Substitutions in a minibinder against cysteine dioxygenase

The target is cysteine dioxygenase from Rikenellaceae.

Target sequence: MERHTVADSFNEQSTSKQGYERFFEGMIDICSAREIDNSLGEELKEYVAEWLKDNSLEPFDNYSESAYSRTYLGRSAEGWEAIVMGWKQGNRTSVHSHPQFAAYNFADGEFEVEIFEPTGEGRARLVQRLHVVAPQSLYSVGRAGEFDNHIHRITCLSPTGHSLHIYSDDALQGLTYEVEE

Starting minibinder sequence: MEEYLKAAKKDPEALELVREAVRNMDMGNREKALEALREMLEIVGGDFEEYKDDPDEVLDEALIYIS

This is the structural model for those sequences.
Amino acid sequence: MERHTVADSFNEQSTSKQGYERFFEGMIDICSAREIDNSLGEELKEYVAEWLKDNSLEPFDNYSESAYSRTYLGRSAEGWEAIVMGWKQGNRTSVHSHPQFAAYNFADGEFEVEIFEPTGEGRARLVQRLHVVAPQSLYSVGRAGEFDNHIHRITCLSPTGHSLHIYSDDALQGLTYEVEE
Amino acid sequence: MEEYLKAAKKDPEALELVREAVRNMDMGNREKALEALREMLEIVGGDFEEYKDDPDEVLDEALIYIS
């Protein structure tokens, strides 16, 4: 696993506070005092797509051999957060759920996105499998105040990849599930 | 490490320490991330000295397990 030196160096080069502060401020301007619904999801999708035209995520090269990398772009007082994730081939998340809003803006690479439904007692069953060729954005809108919305697992299929994630609350409060065969 | 992370999911204080480790990794605070894992291991009966030769691998295991 090689995360230590490369990650530190990349973060210093690619995380200019000025650039990412403006992205996050613009994101919050869209989200502030808004109902979380598909209209908001489409606006955020367009905002990220426009941002990525001039702001490639490829400089985030803090890849992990066995996991995936996360670089925080910001978090608002209301709980909105944005995270850039860097992937190497075979990197794979847990099967996990999310707060009310979750967006996955795949900027480069190819991914498998598996979508699950819960079956009780901390278990979930696969119901859909998507092959995502970047650029492509997906989002889900679920129940407010809950962290058991939209259960998925993401696997990077390309040599490298990047995604920009937006959540309406702390994604780490999501639940993790065992796969029911 | 997997057995300790599994135990942590059943212990609210330990689980929050795993989350704190990942949050600190996300913010580039490696030392604080490792401290959180050390505290988590103490709660669930592990010993961080077992992992001192490759602590970054432990951080990756924690990340995968909860996210």
């Amino acid at each position: 696993m090689e995360r230590h030196t490369v990650a530190d160096s990349f973060n210093e080069q690619s995380t200019s506070k000025q650039g990412y502060e403006r992205f996050f401020e613009g994101m919050i301007d869209i989200c502030s005092a808004r109902e979380i619904d598909n209209s908001l999801g489409e606006e955020l999708k367009e905002y990220v797509a426009e941002w990525l035209k001039d702001n490639s995520l490829e400089p985030f090269d803090n890849y992990s051999e066995s996991a995936y990398s996360r670089t925080y772009l910001g978090r608002s007082a209301e709980g909105w957060e944005a995270i850039v994730m860097g992937w190497k081939q075979g990197n794979r998340t847990s099967v996990h759920s999310h707060p009310q809003f979750a967006a996955y803006n795949f900027a480069d690479g190819e991914f498998e996105v598996e979508i699950f439904e819960p079956t009780g007692e901390g278990r979930a069953r696969l119901v859909q499998r998507l092959h995502v060729v970047a650029p492509q954005s997906l989002y889900s809108v679920g129940r407010a105040g809950e962290f058991d919305n939209h259960i998925h697992r993401i696997t990077c299929l390309s040599p490298t990849g990047h995604s920009l994630h937006i959540y309406s609350d702390d994604a780490l409060q999501g639940l993790t599930y065992e796969v029911e065969e | 490490m997997e057995e300790y992370l599994k135990a942590a999911k059943k212990d609210p204080e330990a689980l929050e320490l795993v989350r704190e480790a990942v949050r600190n990794m996300d913010m580039g605070n490696r030392e604080k991330a490792l401290e959180a894992l050390r505290e988590m291991l103490e709660i669930v009966g592990g010993d961080f000295e077992e992992y001192k030769d490759d602590p970054d691998e432990v951080l990756d295991e924690a990340l995968i397990y909860i996210s």

Every structure and binding outcome described here is computed, not measured.

The first variant is D26Y, which is predicted to hurt binding. In the starting design, Asp26 on the binder's helix 2 lies against target Arg70 and Tyr72 and forms a salt bridge with the arginine. Tyrosine removes the charge and adds a bulky ring, and the complex can no longer be modelled reliably. The starting design remains the reference, the best design so far, on which the next variant is built.

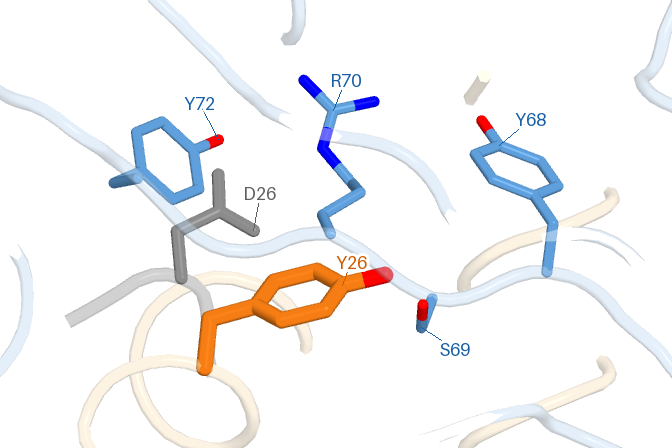
D26Y beside target Tyr68, Arg70 and Tyr72, with the old side chain in gray, the new one in orange and target residues in blue. These views use one predicted model apiece and draw its polar contacts as dashes; only those that persist from model to model count as bonds in the text.

For E16Y, the prediction places the variant far above the reference, and it is carried forward. Glu16 on helix 2 only grazes target Gln173, and Tyr16 has no consistent partner, so its own contacts do not explain the gain. The effect may be indirect: binder Arg19 adds hydrogen bonds to the backbone of target Gln173 and Gly174, and binder Arg23 settles against target Leu172, although binder Lys9 loses its bond to the target's Thr176 side chain.

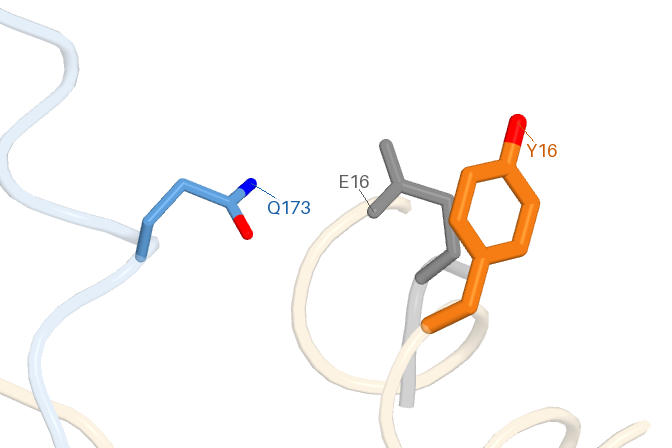
E16Y shown with target Gln173.

On R19K, the computed verdict is detrimental. Arg19 on helix 2 hydrogen-bonds to the target backbone at Leu172, Gln173 and Gly174, and to the Gln173 side chain. Lysine keeps the bonds to Leu172 and Gly174 but loses those to Gln173. Since the charge is unchanged, arginine's advantage probably lies in its broad guanidinium group, which can span several acceptors.

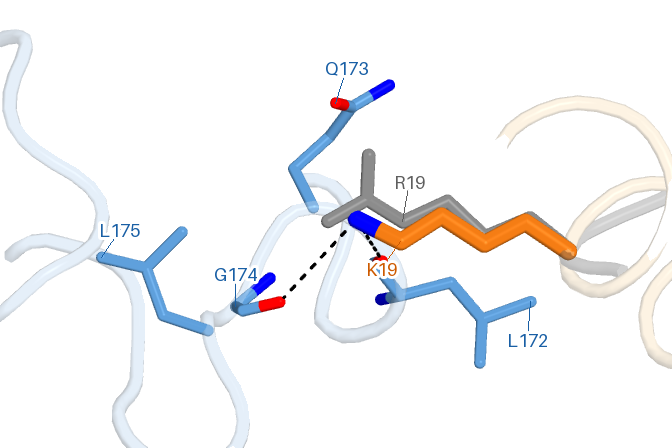
R19K beside target Leu172, Gln173 and Gly174.

The pair K6L and D26M is predicted to underperform the reference. Position 6 on helix 1 has little contact with the target in either form. Met26 gives up the salt bridge but extends to target Ile83 and Leu172 and forms a main-chain hydrogen bond with target Tyr72, which binder Met27 now touches too. Meanwhile, binder Lys9 and Ile64 lose bonds to the target backbone at Thr176 and Ser94, respectively. The added nonpolar contact does not appear to cover the losses, though neither substitution can be blamed alone.

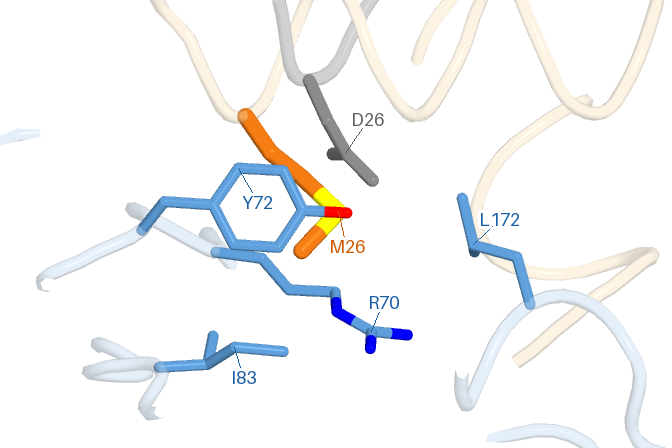
D26M among target Arg70, Tyr72, Ile83 and Leu172.

If the binder carries Y65A and S67I, it is expected to bind more strongly, and this variant becomes the reference. Position 65 on helix 4 only skims the target, before and after. At the C-terminus, Ser67 hydrogen-bonds just to target Tyr68, whereas Ile67 bonds through its backbone to Tyr68, Ser94 and His96 and nestles among Arg70, His96, Ala171 and Leu172. Binder Ile64 also gains contact with target Tyr68 but loses its main-chain bond to Ser94. Filling a partly nonpolar recess is a plausible source of the gain, but the two substitutions are not tested separately.

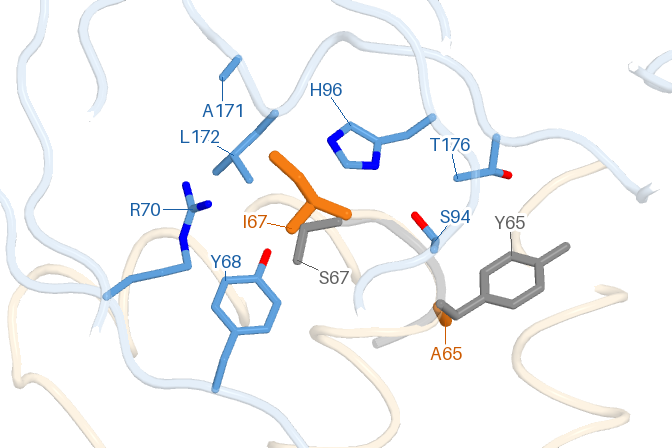
S67I and Y65A with target Tyr68, Arg70, Ser94, His96, Ala171, Leu172 and Thr176.

Following D26E, predicted affinity decreases sharply. Glutamate keeps the salt bridge to target Arg70, still rests against Arg70 and Tyr72, and even adds a hydrogen bond to Tyr72. These contacts do not account for the loss. One possibility is that the extra methylene is hard to accommodate where helix 2 meets the target strand.

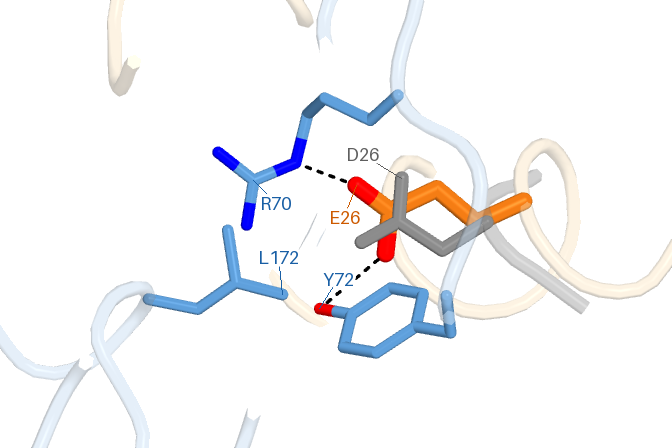
D26E beside target Arg70, Tyr72 and Leu172.

Next comes M27L, which leaves predicted binding about the same. Met27 on helix 2 brushes target Phe10, and leucine makes fuller contact with that ring, while binder Lys9 loses its hydrogen bond to target Thr176. These changes may offset each other or simply matter little. The reference keeps methionine.

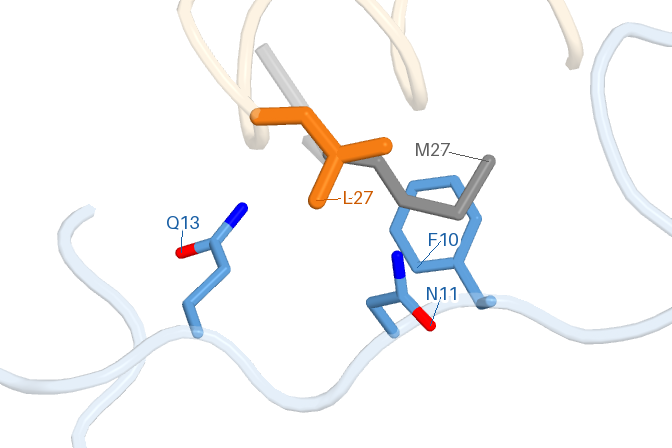
M27L near target Phe10, Asn11 and Gln13.

Modelling places G28Y far below the reference. Gly28, in the loop after helix 2, makes no lasting contact with the target. Tyrosine reaches target Gln13, but binder Asp26 no longer fits closely against target Arg70. Glycine permits backbone angles that other residues resist, so replacing it may distort the turn and the nearby end of the helix.

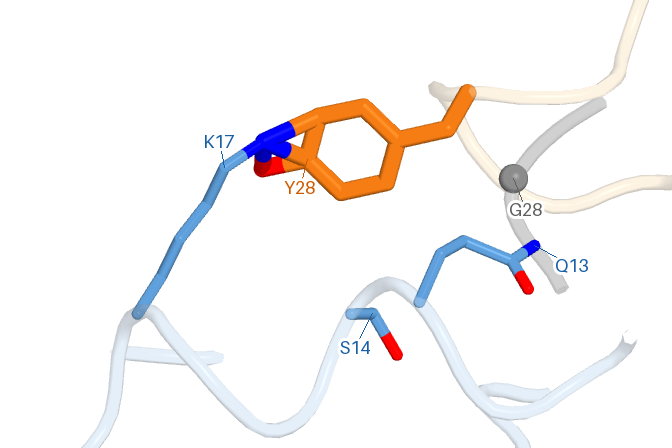
G28Y near target Gln13, Ser14 and Lys17, with the old binder laid onto the new pose.

For V22M with D26W, the computed verdict is strongly detrimental. In the reference, Val22 on helix 2 makes a hydrophobic contact with target Leu172, one turn from where Asp26 meets target Arg70 and Tyr72. The variant has no dependable binding mode, so its contacts cannot be read. Crowding from two larger side chains on one helical face is a reasonable guess, with the loss of aspartate's charge possibly contributing.

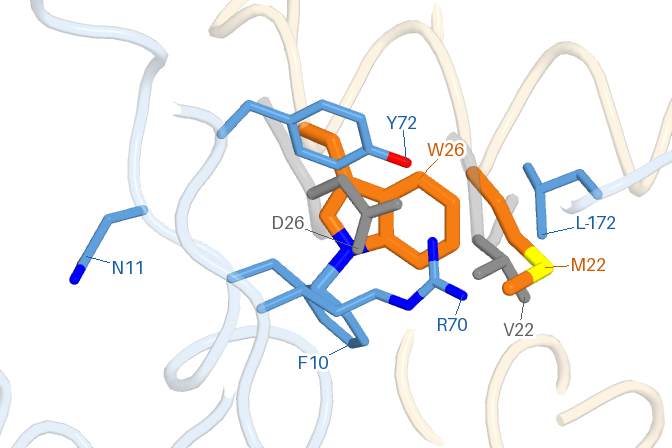
D26W and V22M with target Phe10, Arg70, Tyr72 and Leu172.

Together, R19Q and V22Y underperform the reference by a wide margin in the prediction, which finds no convincing placement for the binder. Both original residues converge on target Leu172. Glutamine is shorter than arginine and neutral, so it is unlikely to reproduce the bonds to the target backbone, and tyrosine may be too large for valine's place. Their shares of the loss cannot be separated.

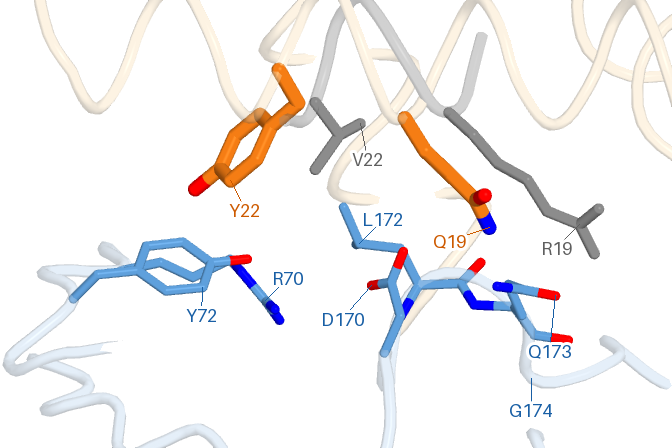
R19Q and V22Y with target Arg70, Tyr72, Leu172, Gln173 and Gly174.

With D26S, the binder is expected to bind more strongly, and the substitution joins the reference. Serine trades the salt bridge to target Arg70 for a hydrogen bond, stays against Arg70 and Tyr72, and adds a main-chain hydrogen bond with Tyr72. Binder Arg23 now leans on that tyrosine as well. A small side chain probably lets the helix seat more comfortably, which fits the poorer outcomes of the variants bearing tyrosine, methionine, glutamate and tryptophan here.

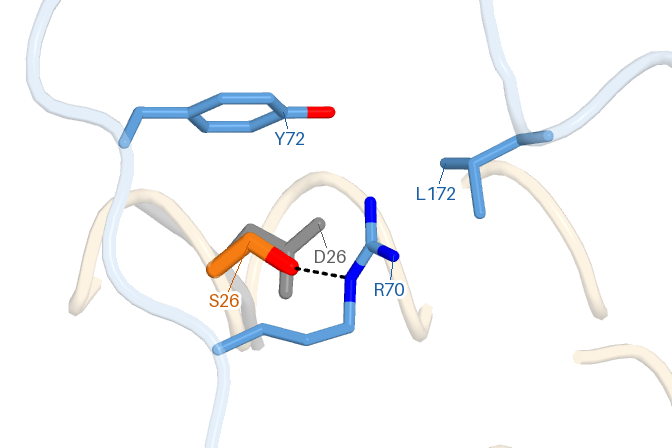
D26S beside target Arg70, Tyr72 and Leu172.

Predicted affinity falls steeply following R23M and A65I, and no trustworthy complex emerges. Arg23 on helix 2 lies across target Tyr72 and Leu172 and forms a salt bridge with Asp170, despite the positive charge of target Arg75 nearby. Methionine would relieve that repulsion but cannot pair with Asp170. Losing the salt bridge is a likely cause, although a bulkier residue at the binder's peripheral position 65 could also contribute.

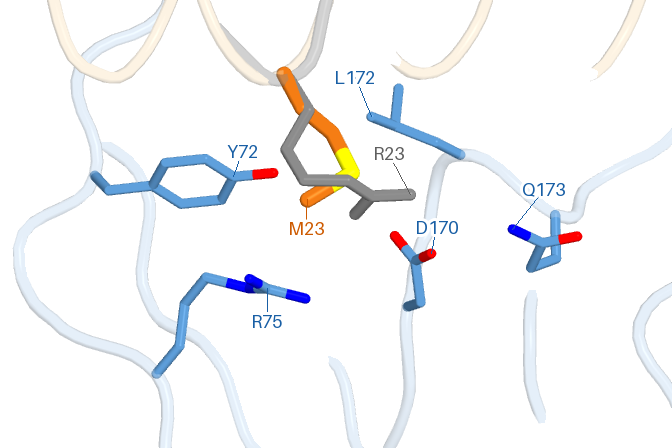
R23M near target Tyr72, Arg75, Asp170 and Leu172, with the variant laid onto the earlier design's pose.

Turning to I64V, predicted binding is essentially unchanged. Ile64 on helix 4 rests on the target loop at Ala67 and Tyr68, and valine keeps both contacts with one carbon fewer. That carbon seems to add little, and the reference stays as it is.

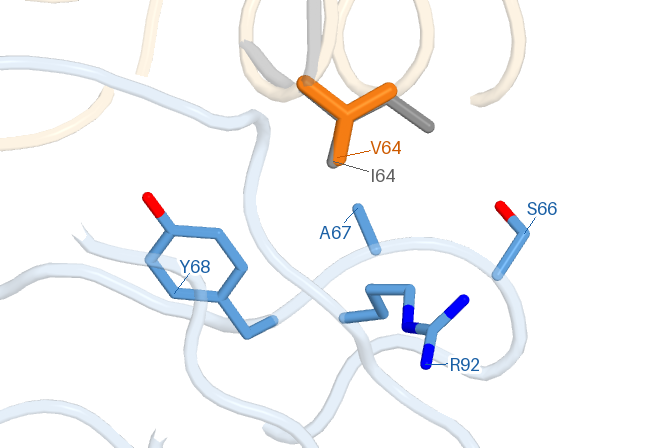
I64V beside target Ser66, Ala67, Tyr68 and Arg92.

The calculation puts I64L roughly level with the reference. Leucine also covers target Ala67 and Tyr68, though binder Ile67 loses touch with target Ala171. The site appears to accept aliphatic side chains regardless of where they branch. Ile64 is retained.

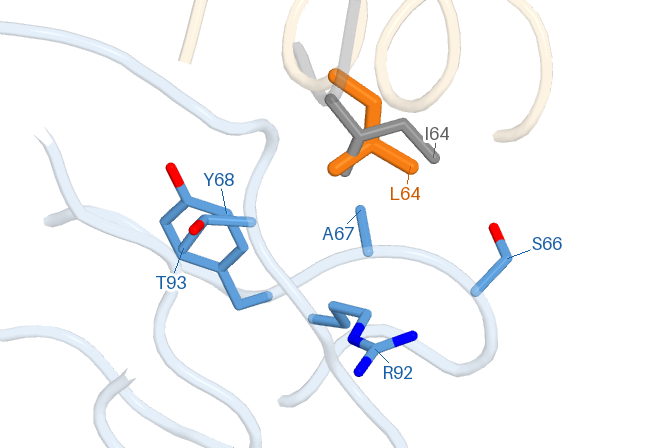
I64L beside target Ala67, Tyr68, Arg92 and Thr93.

The I66Q variant is computed to be severely detrimental. Ile66 on helix 4 makes only glancing contact with target Ser94, His96, Leu172 and Thr176, yet with glutamine the binder's position becomes uncertain. Such light contacts do not explain so large a loss. The hydrophobic side chain may instead brace the end of the helix and so position binder Ile67.

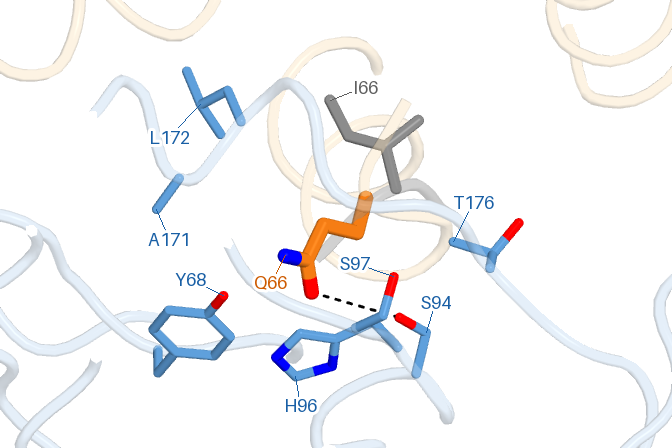
I66Q among target Ser94, His96, Leu172 and Thr176.

The combination of R23N and A65G is predicted to fall far short of the reference, and it yields no reliable bound structure. Asparagine lacks the length and charge with which Arg23 reaches target Asp170, while glycine in place of the lightly engaged Ala65 may loosen helix 4. Both variants that replace Arg23 also alter position 65, so the arginine's importance remains an inference.

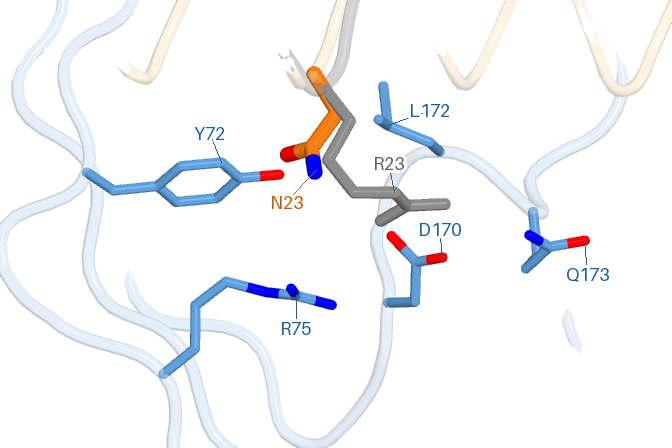
R23N near target Tyr72, Arg75, Asp170 and Leu172, with the variant superimposed on the earlier design's pose.

If the binder carries K9N, it is expected to bind about as strongly as before. Lys9 on helix 1 hydrogen-bonds to target Thr176, which the shorter asparagine scarcely reaches. The backbone of binder Ile66 gains bonds to target Ser94 and Thr176, perhaps in compensation. The substitution is not carried forward.

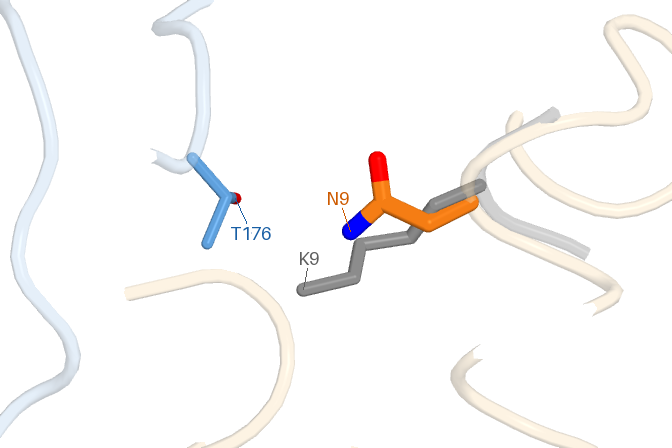
K9N shown with target Thr176.

The best design overall carries E16Y, D26S, Y65A and S67I. It is predicted to bind far better than the starting design, and its interface is modelled with confidence.

Final sequence: MEEYLKAAKKDPEALYLVREAVRNMSMGNREKALEALREMLEIVGGDFEEYKDDPDEVLDEALIAII

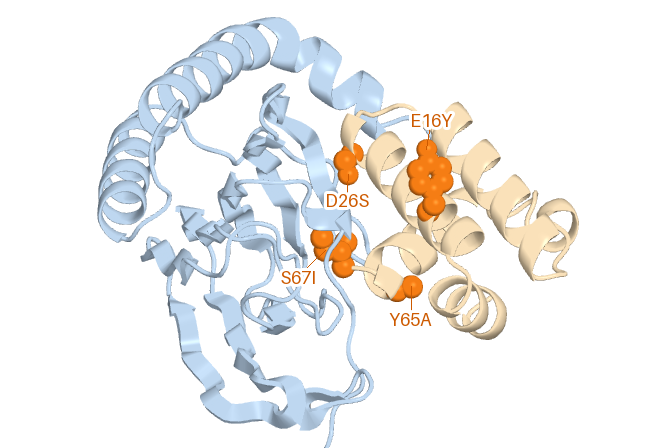
The final complex, with the target in pale blue, the binder in pale orange and the side chains that differ from the start as orange spheres.

The predictions favor a binder whose helix 2 and C-terminus close around target Leu172. On helix 2, they prefer arginine at 19 to bond with the target backbone from Leu172 to Gly174, and a small polar residue at 26 against target Arg70 and Tyr72, where size seems to matter more than charge. A compact Val22 against target Leu172 and an Arg23 paired with target Asp170 look worth keeping, although that evidence comes only from double substitutions. Tyrosine at 16 is strongly favored over glutamate despite having no consistent contact.

Toward the C-terminus, the favored design holds the target stretch from Ser64 to Arg70 through Asp60, Leu63 and Ile64. The first two are untested, and valine or leucine serves about equally well at 64. It ends with a hydrophobic Ile66 and an Ile67, introduced together with Ala65, that lies against target His96, Ala171 and Leu172. Binder positions 9 and 27 each tolerate the one change tried. The predictions argue against lysine at 19, anything larger than aspartate at 26, a bulky ring in place of Gly28, and a polar glutamine at 66.